Designing a nanobody against fibronectin binding protein A

The target is fibronectin binding protein A from Bacillota, possibly a single domain of it: MILVGKNNKQNDYLTNKLARNQELWFHVKDLPGSHVVIQSTEPDETSIQEAAMIAAYYSKARLSGSVPVDATLVKNVKKPNGSKPGYVIYDNQTTYFTTPDEDTVLKLREA

The starting nanobody is: QVQLQESGGGLVQAGGSLRLSCAASGSTSSINDMGWYRQAPGKEREFVAGITNRGSTNYADSVKGRFTISRDNDTVYLQMNSLKPEDTAVYYCAAIVFYGLRVLELNFYWGQGTQVTVSS

A model of the two together, with the target as the first chain:
């Protein structure tokens, strides 16, 4: 399953309270966007491509093509002391380039 | 639709204890996690404690060792011991529902809040 936060409190809860250290976390590079986590320690390539596209769709780059999306393990994502809910820093990322596809997102939500 | 009703807030002296309760109603079978947030005047609402439908718990660092979250079906409790003036806030019950099948969006439902005031 792929989890998505839609606001600062949801993103904060997803990333810092719910997700496990060895799960894969996704976020659009250098733009505002949702946090996305795959609930698996061994996600297949299809799940990785879906999560990257979903992160691009739930972001300021939603209408863009070839959107860079960063992926890293949850353990590499940190909330600095005193930061707002949903603000994080991260490292050790792999960057995926993807194009948001609304029809695919809708199908994945429904089935 | 999930409705949440908090109770148990009030005025207490520093070092004292309070127990908050929150009863959920409506589409309660859809609730995955429940928890407590709090908001002091002039500050953003912050996480206090959470409990999953499997009973796994999580706490903010500022309350670890003093607060205990528990859950009985659709009712969640927060036992608050060794209260400090810094704990003064409106406490909100939260219910977290995951919508979807393959891709799950998080949604929060909030109670109206209950005031906790800790005097020194």
């Amino acid at each position: 399953m792929i989890l998505v936060g839609k606001n600062n409190k949801q993103n904060d809860y997803l990333t810092n309270k719910l997700a496990r250290n060895q799960e894969l976390w996704f976020h659009v590079k250098d733009l505002p966007g949702s946090h996305v986590v795959i609930q698996s320690t061994e996600p297949d390539e299809t799940s990785i491509q879906e999560a990257a596209m979903i992160a691009a769709y739930y972001s300021k780059a939603r209408l863009s093509g070839s959107v860079p999306v960063d992926a890293t393990l949850v353990k590499n994502v940190k909330k600095p002391n005193g930061s707002k809910p949903g603000y994080v820093i991260y490292d050790n990322q792999t960057t995926y380039f993807t194009t948001p596809d609304e029809d695919t997102v809708l199908k994945l939500r429904e089935a | 639709q999930v409705q949440l009703q908090e109770s148990g807030g009030g005025l207490v002296q520093a070092g004292g204890s309070l127990r908050l309760s929150c009863a959920a109603s409506g589409s309660t079978s859809s609730i995955n996690d429940m928890g407590w947030y709090r908001q002091a005047p002039g500050k953003e609402r912050e996480f206090v404690a959470g409990i999953t439908n499997r009973g796994s718990t999580n706490y903010a660092d500022s309350v670890k060792g003093r607060f205990t979250i528990s859950r009985d079906n659709d009712t969640v409790y927060l036992q608050m011991n060794s209260l400090k003036p810094e704990d003064t806030a409106v406490y909100y019950c939260a219910a977290i529902v995951f919508y979807g099948l393959r891709v799950l969006e998080l949604n929060f439902y909030w109670g109206q809040g209950t005031q906790v005031t800790v005097s020194s």

Residues are numbered sequentially along each chain, not by an antibody scheme. The nanobody's CDR3 loop pairs backbone to backbone with the target's strand at Ile2 to Val4. On one side lies a target helix bearing Lys9, Gln10, Tyr13, Leu14 and Leu18; on the other are helices bearing Glu50, Ile54, Leu108 and Arg109. However plausible they seem, all structures and binding effects here are computed, not measured.

Every mutation is in the nanobody. Each candidate is built from and compared with the running best, initially the starting design.

1. In Arg102→Phe + Leu106→Tyr, the original arginine forms a salt bridge with target Glu50, and the leucine rests against target Gln10 and Leu14. Is the pair predicted to weaken binding? Yes, severely, and no reliable complex emerges. Tyrosine may be too bulky for the leucine's place, though either mutation could be responsible.

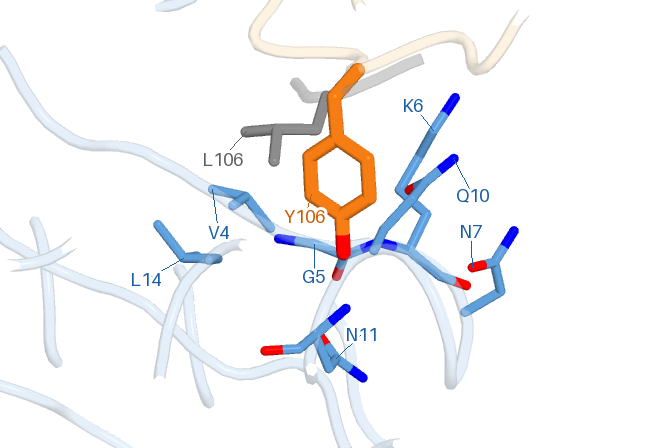
Leu106→Tyr overlaid on the earlier pose near target Val4, Gln10 and Leu14, with the old side chain gray, the new one orange and target residues blue. Each close-up shows one of several predicted models, with close polar atoms joined by dashes; some don't hold up in repeat predictions, and the text doesn't count them.

2. Ile96→Leu + Leu104→Tyr + Leu106→Pro replaces an isoleucine touching target Tyr13 and two leucines whose backbones hydrogen-bond to the target strand. Which fits the prediction: beneficial, detrimental or neutral? Strongly detrimental, with no dependable pose. Proline lacks a backbone NH and could disrupt pairing with target Val4, although its effect is not isolated.

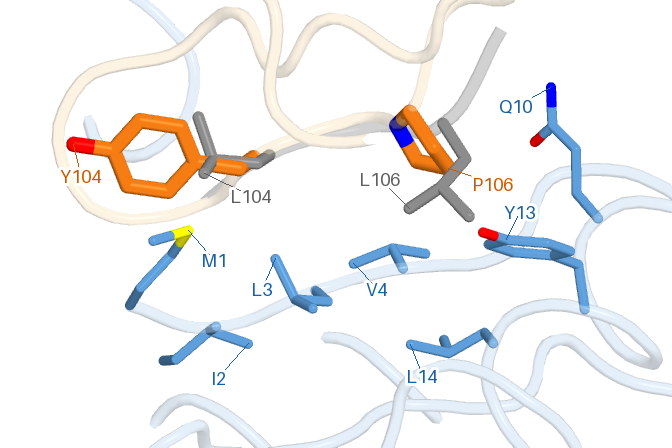
Leu104→Tyr and Leu106→Pro beside target Met1, Leu3, Val4 and Gln10.

3. Leu101→Phe + Leu106→Ala + Phe108→Tyr alters contacts with target Glu110 and Ala111, Gln10 and Leu14, and Gln10 and Tyr13, respectively. Does this do anything to modelled binding? Yes, it weakens it greatly, leaving the pose uncertain. Alanine probably leaves a gap beside target Leu14, but the other mutations may matter as much.

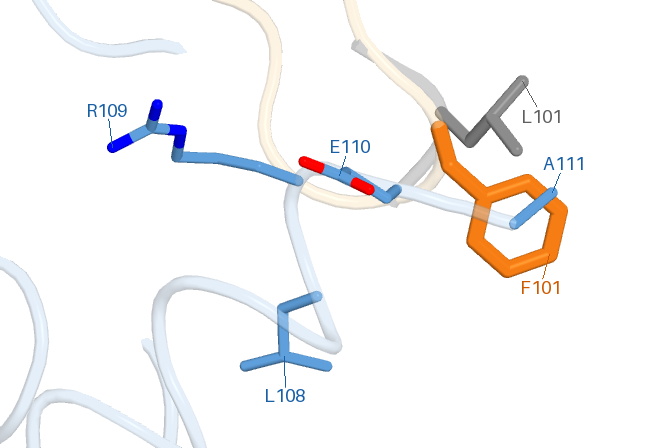
Leu101→Phe near target Arg109, Glu110 and Ala111.

4. Asp33→Tyr + Leu104→Ser + Leu106→Gln replaces an aspartate hydrogen-bonded to target Tyr13 and the leucines lying against target Leu3 and Leu14. Is the expected effect affinity-enhancing, affinity-reducing or neutral? Sharply affinity-reducing, and the nanobody cannot be placed with confidence. Two polar side chains facing a hydrophobic surface are one possible cause.

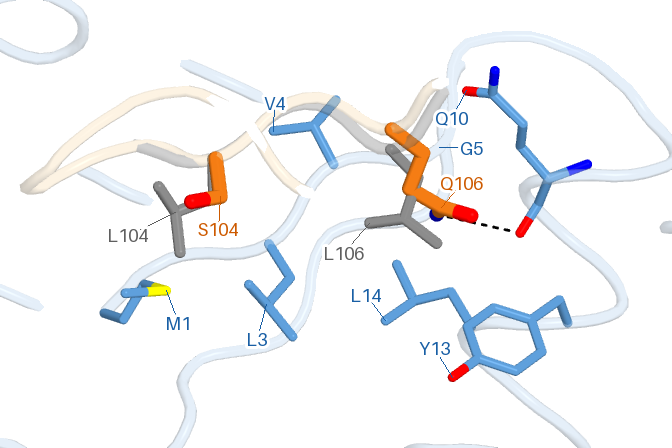
Leu104→Ser and Leu106→Gln near target Leu3, Val4, Gln10 and Leu14.

5. Arg102→Tyr comes alone, removing the arginine that bonds to target Ser47 and Glu50 and leans on target Leu108. Does it weaken predicted binding? No, binding looks about the same, and the running best stays. Tyrosine hydrogen-bonds to target Ser47 and Glu50, keeps the backbone bonds, and lies against target Met1, Ile2 and Leu108. This packing may offset the lost salt bridge.

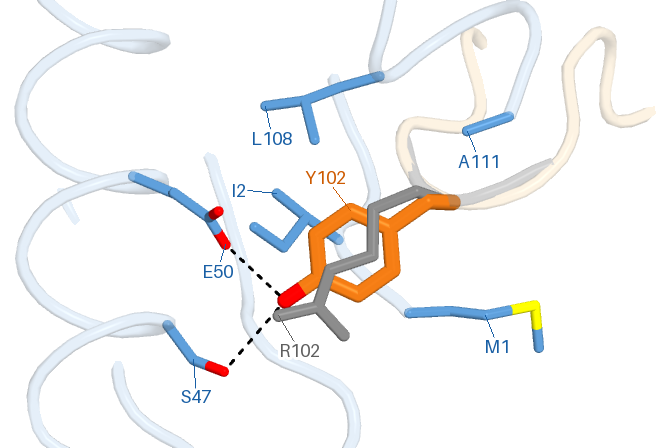
Arg102→Tyr among target Met1, Ile2, Ser47, Glu50 and Leu108.

6. Gly100→Phe + Leu101→Ile changes a glycine that just grazes target Arg109 and a leucine whose backbone bonds to it. Is the forecast beneficial, detrimental or neutral? Heavily detrimental, without a trustworthy complex. The loop may need glycine's flexibility, or the branched isoleucine may strain it.

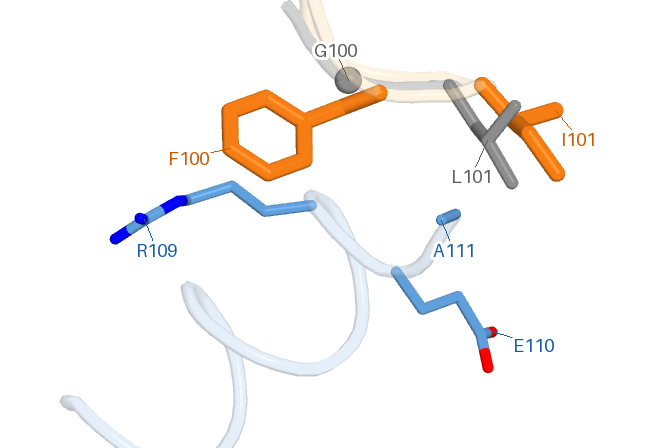
Gly100→Phe and Leu101→Ile beside target Arg109, Glu110 and Ala111.

7. Ile96→Val + Val103→Arg + Phe108→Asn changes two residues touching target Tyr13, plus Val103, which sits in a pocket of target Ile2, Ile54, Leu108 and Arg109. Does computed binding change at all? Yes, it becomes far weaker, and no convincing pose remains. Burying a charge in that largely hydrophobic pocket is probably costly, and the other mutations shrink the surface offered to target Tyr13.

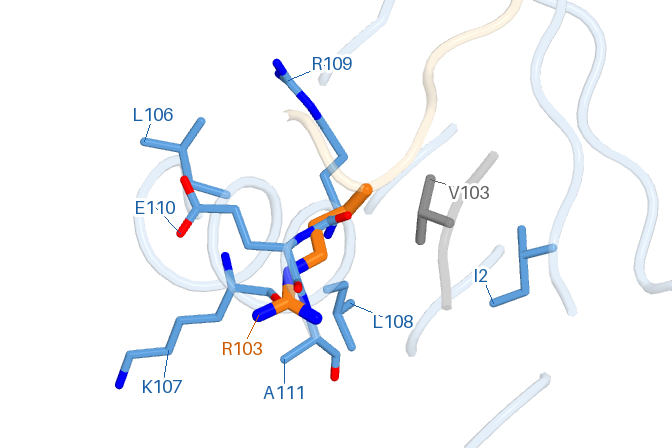
Val103→Arg overlaid on the earlier pose near target Ile2, Leu108 and Arg109.

8. Ser56→Arg replaces a CDR2 serine that has no lasting contact with the target. Does the prediction class it as affinity-enhancing, affinity-reducing or neutral? Affinity-enhancing, and it becomes the running best. The arginine hydrogen-bonds to the backbone of target Leu18 and lies against target Arg20. Its long reach apparently gains more than the neighboring positive charge costs.

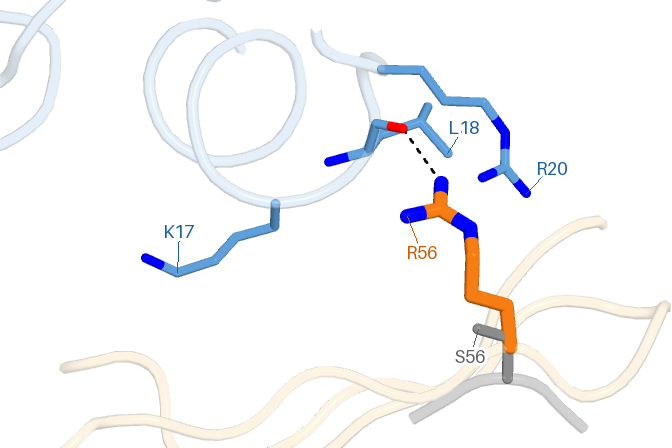
Ser56→Arg near target Lys17, Leu18 and Arg20.

9. Ile96→Gly + Phe98→Tyr changes the isoleucine against target Tyr13 and the phenylalanine against target Leu3 and Leu18. Is binding expected to weaken? Yes, by a wide margin. Tyr98 keeps both contacts, but Gly96 makes none, and nanobody Trp110 leaves target Lys9. A cavity beside target Tyr13 is a likely cause, though the added hydroxyl could contribute.

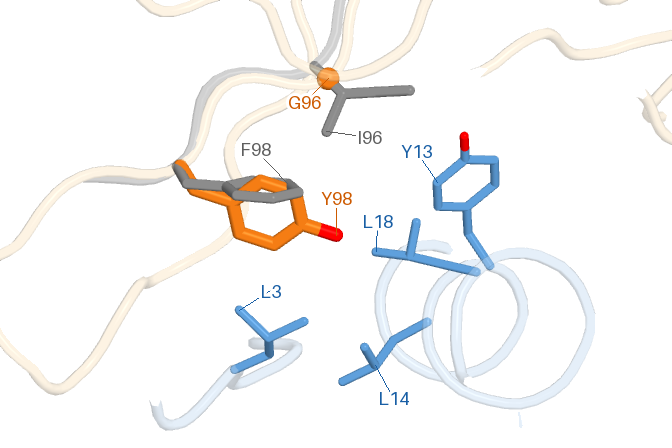
Ile96→Gly and Phe98→Tyr facing target Leu3, Tyr13, Leu14 and Leu18.

10. Gly100→Leu + Arg102→Tyr replaces the glycine skimming target Arg109 and the arginine paired with target Glu50. Would the predicted effect be beneficial, detrimental or neutral? Very detrimental, with no reliable pose. Since Tyr102 alone was tolerated earlier, suspicion falls on Leu100. Together with candidate 6, this suggests the loop accommodates large side chains poorly at 100.

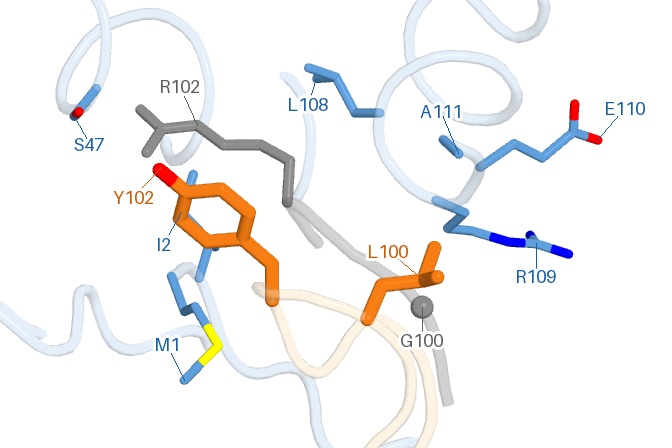
Gly100→Leu and Arg102→Tyr overlaid on the earlier pose near target Ile2, Ser47, Leu108 and Arg109.

11. Asp33→Phe + Phe98→Met + Leu104→Arg replaces the aspartate bonded to target Tyr13 and two residues covering target Leu3. Does it make any difference to predicted binding? Yes, it weakens it greatly. Phe33 touches target Tyr13 without the hydrogen bond, Met98 loses target Leu18, and Arg104 loses target Leu3. Nanobody Phe47, Arg56 and Trp110 also shed contacts, so the damage may be cumulative.

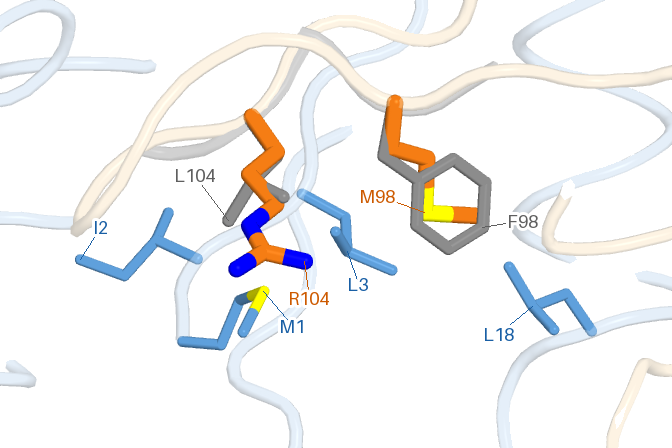
Phe98→Met and Leu104→Arg near target Met1, Ile2, Leu3 and Leu18.

12. Arg54→Asp + Val103→Leu changes a CDR2 arginine without stable target contacts and the valine in the pocket by target Ile54. Is the modelled result affinity-enhancing, affinity-reducing or neutral? Affinity-enhancing, and both mutations join the running best. Asp54 forms a salt bridge with target Arg20, while Leu103 keeps the valine's contacts and also reaches target Val4 and Tyr58. Complementary charge and a fuller pocket could each help; their shares are unknown.

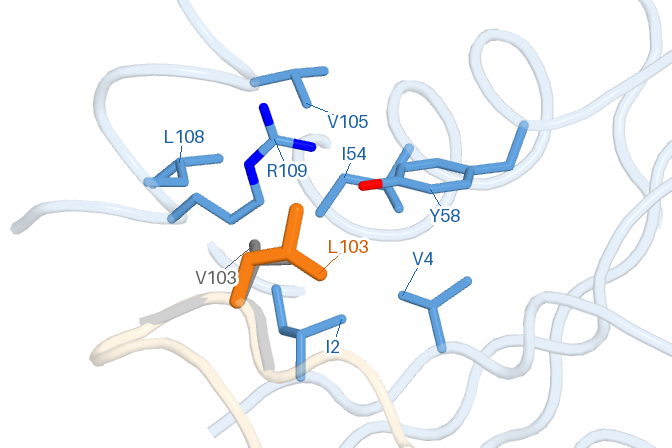
Val103→Leu among target Ile2, Val4, Ile54, Tyr58, Leu108 and Arg109.

13. Ile96→Thr + Leu101→Met + Leu106→Ile alters residues touching target Tyr13, Ala111 and Leu14, respectively. Does the trio weaken computed binding? Yes, considerably. Met101 and Ile106 preserve their backbone bonds, but Thr96 hardly reaches target Tyr13. Nanobody Phe47 also loses that ring, and Arg56 stops packing against target Arg20. Poorer coverage of target Tyr13 may explain part of the drop.

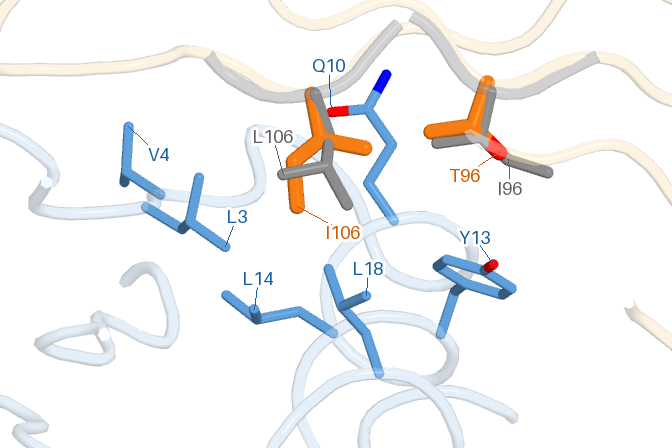
Ile96→Thr and Leu106→Ile near target Val4, Gln10, Tyr13 and Leu14.

14. Phe108→Tyr adds a hydroxyl to the ring resting on target Gln10 and Tyr13. Is that predicted to be beneficial, detrimental or neutral? Strongly detrimental. The ring retains both contacts, while nanobody Trp110 loses target Lys9. These contacts do not readily explain so large an effect, but the mutation may also have contributed in candidate 3.

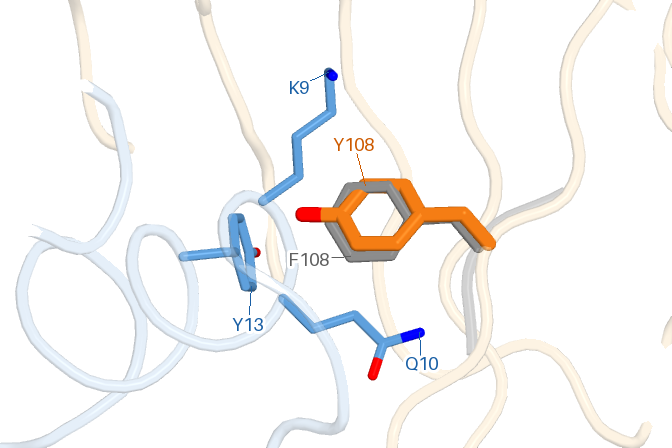
Phe108→Tyr beside target Lys9, Gln10 and Tyr13.

15. Thr52→Ile + Arg102→Tyr + Leu104→Ala replaces a CDR2 threonine brushing target Leu18, the arginine paired with target Glu50, and the leucine against target Met1 and Leu3. Is any change in binding expected? Yes, it strengthens, and all three enter the running best. Ile52 packs against target Leu18, and Tyr102 hydrogen-bonds to target Glu50. Ala104 gives up target Leu3 but keeps its backbone bonds to the strand. The new hydrophobic contact at 52 is a plausible source of the gain, though it is never tested alone.

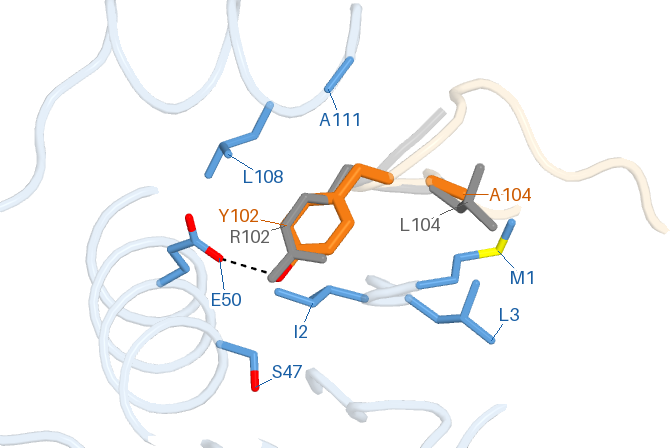
Arg102→Tyr and Leu104→Ala near target Met1, Ile2, Leu3, Glu50 and Leu108.

16. Leu103→His replaces the leucine enclosed by target Ile2, Val4, Ile54, Leu108 and Arg109. Is it computed to be affinity-enhancing, affinity-reducing or neutral? Greatly affinity-reducing. Histidine stays in the pocket and touches target Tyr58 but loses target Ile2, while nanobody Glu105 no longer packs against target Val4 or Tyr58. A flat, polar ring probably suits this pocket less than an aliphatic side chain.

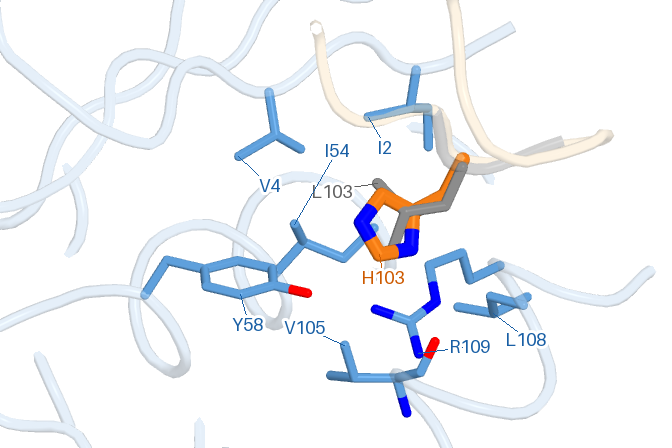
Leu103→His among target Ile2, Val4, Ile54, Tyr58 and Leu108.

17. Asp33→Leu + Asp54→Gly + Ile96→Arg replaces both aspartates, bonded respectively to target Tyr13 and Arg20, and the isoleucine against target Tyr13. Does predicted binding suffer? Yes, badly. Arg96 hydrogen-bonds to target Tyr13, but Leu33 and Gly54 make no steady contacts, and nanobody Ile52 loses target Leu18. One new bond apparently cannot repay these losses.

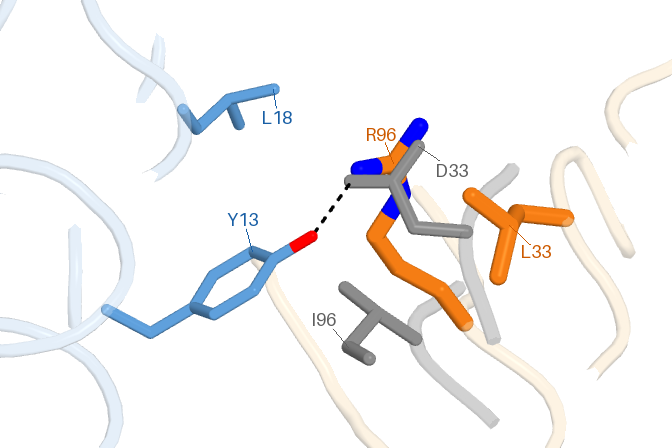
Asp33→Leu and Ile96→Arg near target Tyr13 and Leu18.

18. Arg56→Asp + Leu103→Thr + Leu106→Asp replaces the arginine bonded to target Leu18's backbone, the pocket leucine, and the leucine against target Leu3, Gln10 and Leu14. Is the expected outcome beneficial, detrimental or neutral? Severely detrimental, with no credible pose. Two hydrophobic anchors turn polar, and the short Asp56 is unlikely to reproduce arginine's bond; any of these could contribute.

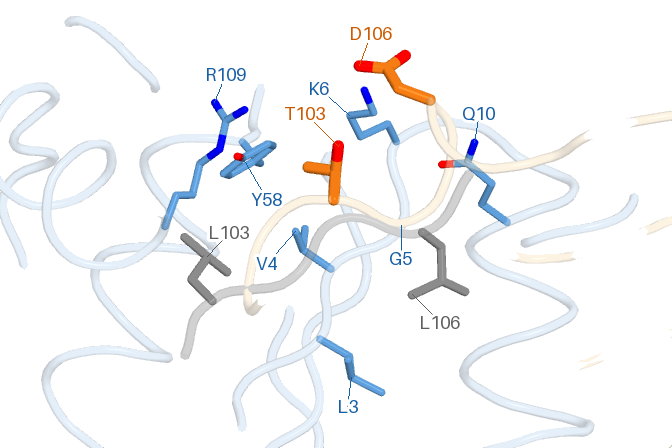
Leu103→Thr and Leu106→Asp overlaid on the earlier pose near target Leu3, Val4, Gln10 and Tyr58.

19. Leu101→Gly removes the side chain touching target Ala111, at a position whose backbone bonds to target Arg109. Does it do anything to modelled binding? Not really; it is roughly neutral, and the running best keeps leucine. The backbone bond survives, and nanobody Tyr102 gains hydrogen bonds to target Ser47 and Leu108 while losing its packing against target Glu50. Position 101 seems to contribute mainly through its backbone.

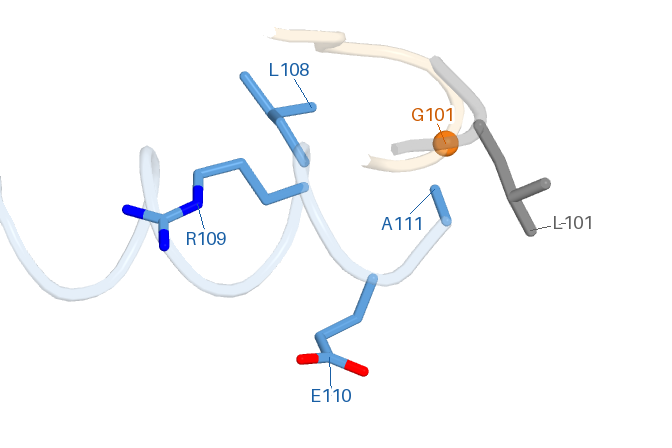
Leu101→Gly beside target Leu108, Arg109, Glu110 and Ala111.

The overall best is candidate 15, with a confidently modelled interface and far better predicted binding than the start. It carries Thr52→Ile + Arg54→Asp + Ser56→Arg + Arg102→Tyr + Val103→Leu + Leu104→Ala.

Its sequence is: QVQLQESGGGLVQAGGSLRLSCAASGSTSSINDMGWYRQAPGKEREFVAGIINDGRTNYADSVKGRFTISRDNDTVYLQMNSLKPEDTAVYYCAAIVFYGLYLAELNFYWGQGTQVTVSS

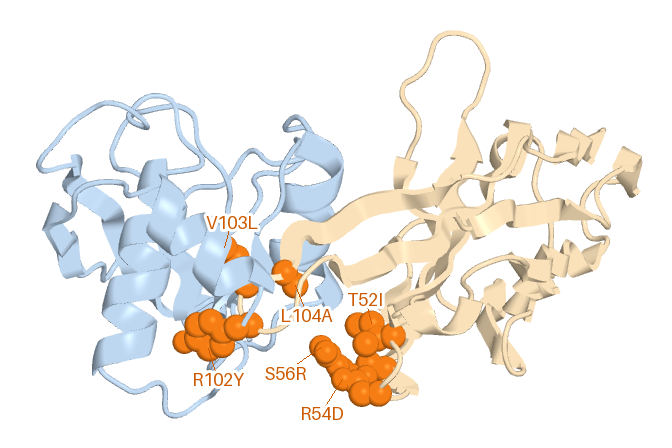
The final complex, with the target pale blue, the nanobody pale orange and the side chains that differ from the start as orange spheres.

The predictions favor a CDR3 whose backbone, from 101 to 106, bonds to target Ile2, Val4, Leu108 and Arg109. Nanobody position 103 wants an aliphatic side chain, with leucine in the best design. Position 102 accepts arginine or tyrosine to meet target Glu50, while 101 and 104 can be small. Nanobody Glu105, never varied, forms salt bridges with target Lys6 and Arg109. Leu106 is best retained: every candidate changing it fares far worse, though always with other mutations.

Around target Tyr13 and Leu18, the predictions favor keeping nanobody Asp33, Ile96, Phe98 and Phe108. The favored CDR2 offers hydrophobic Ile52 to target Leu18, Asp54 to target Arg20, and Arg56 to the backbone of target Leu18. The predictions argue against bulk at nanobody position 100, polar or charged side chains at 103 and 106, shrinking 96, and even an added hydroxyl at 108.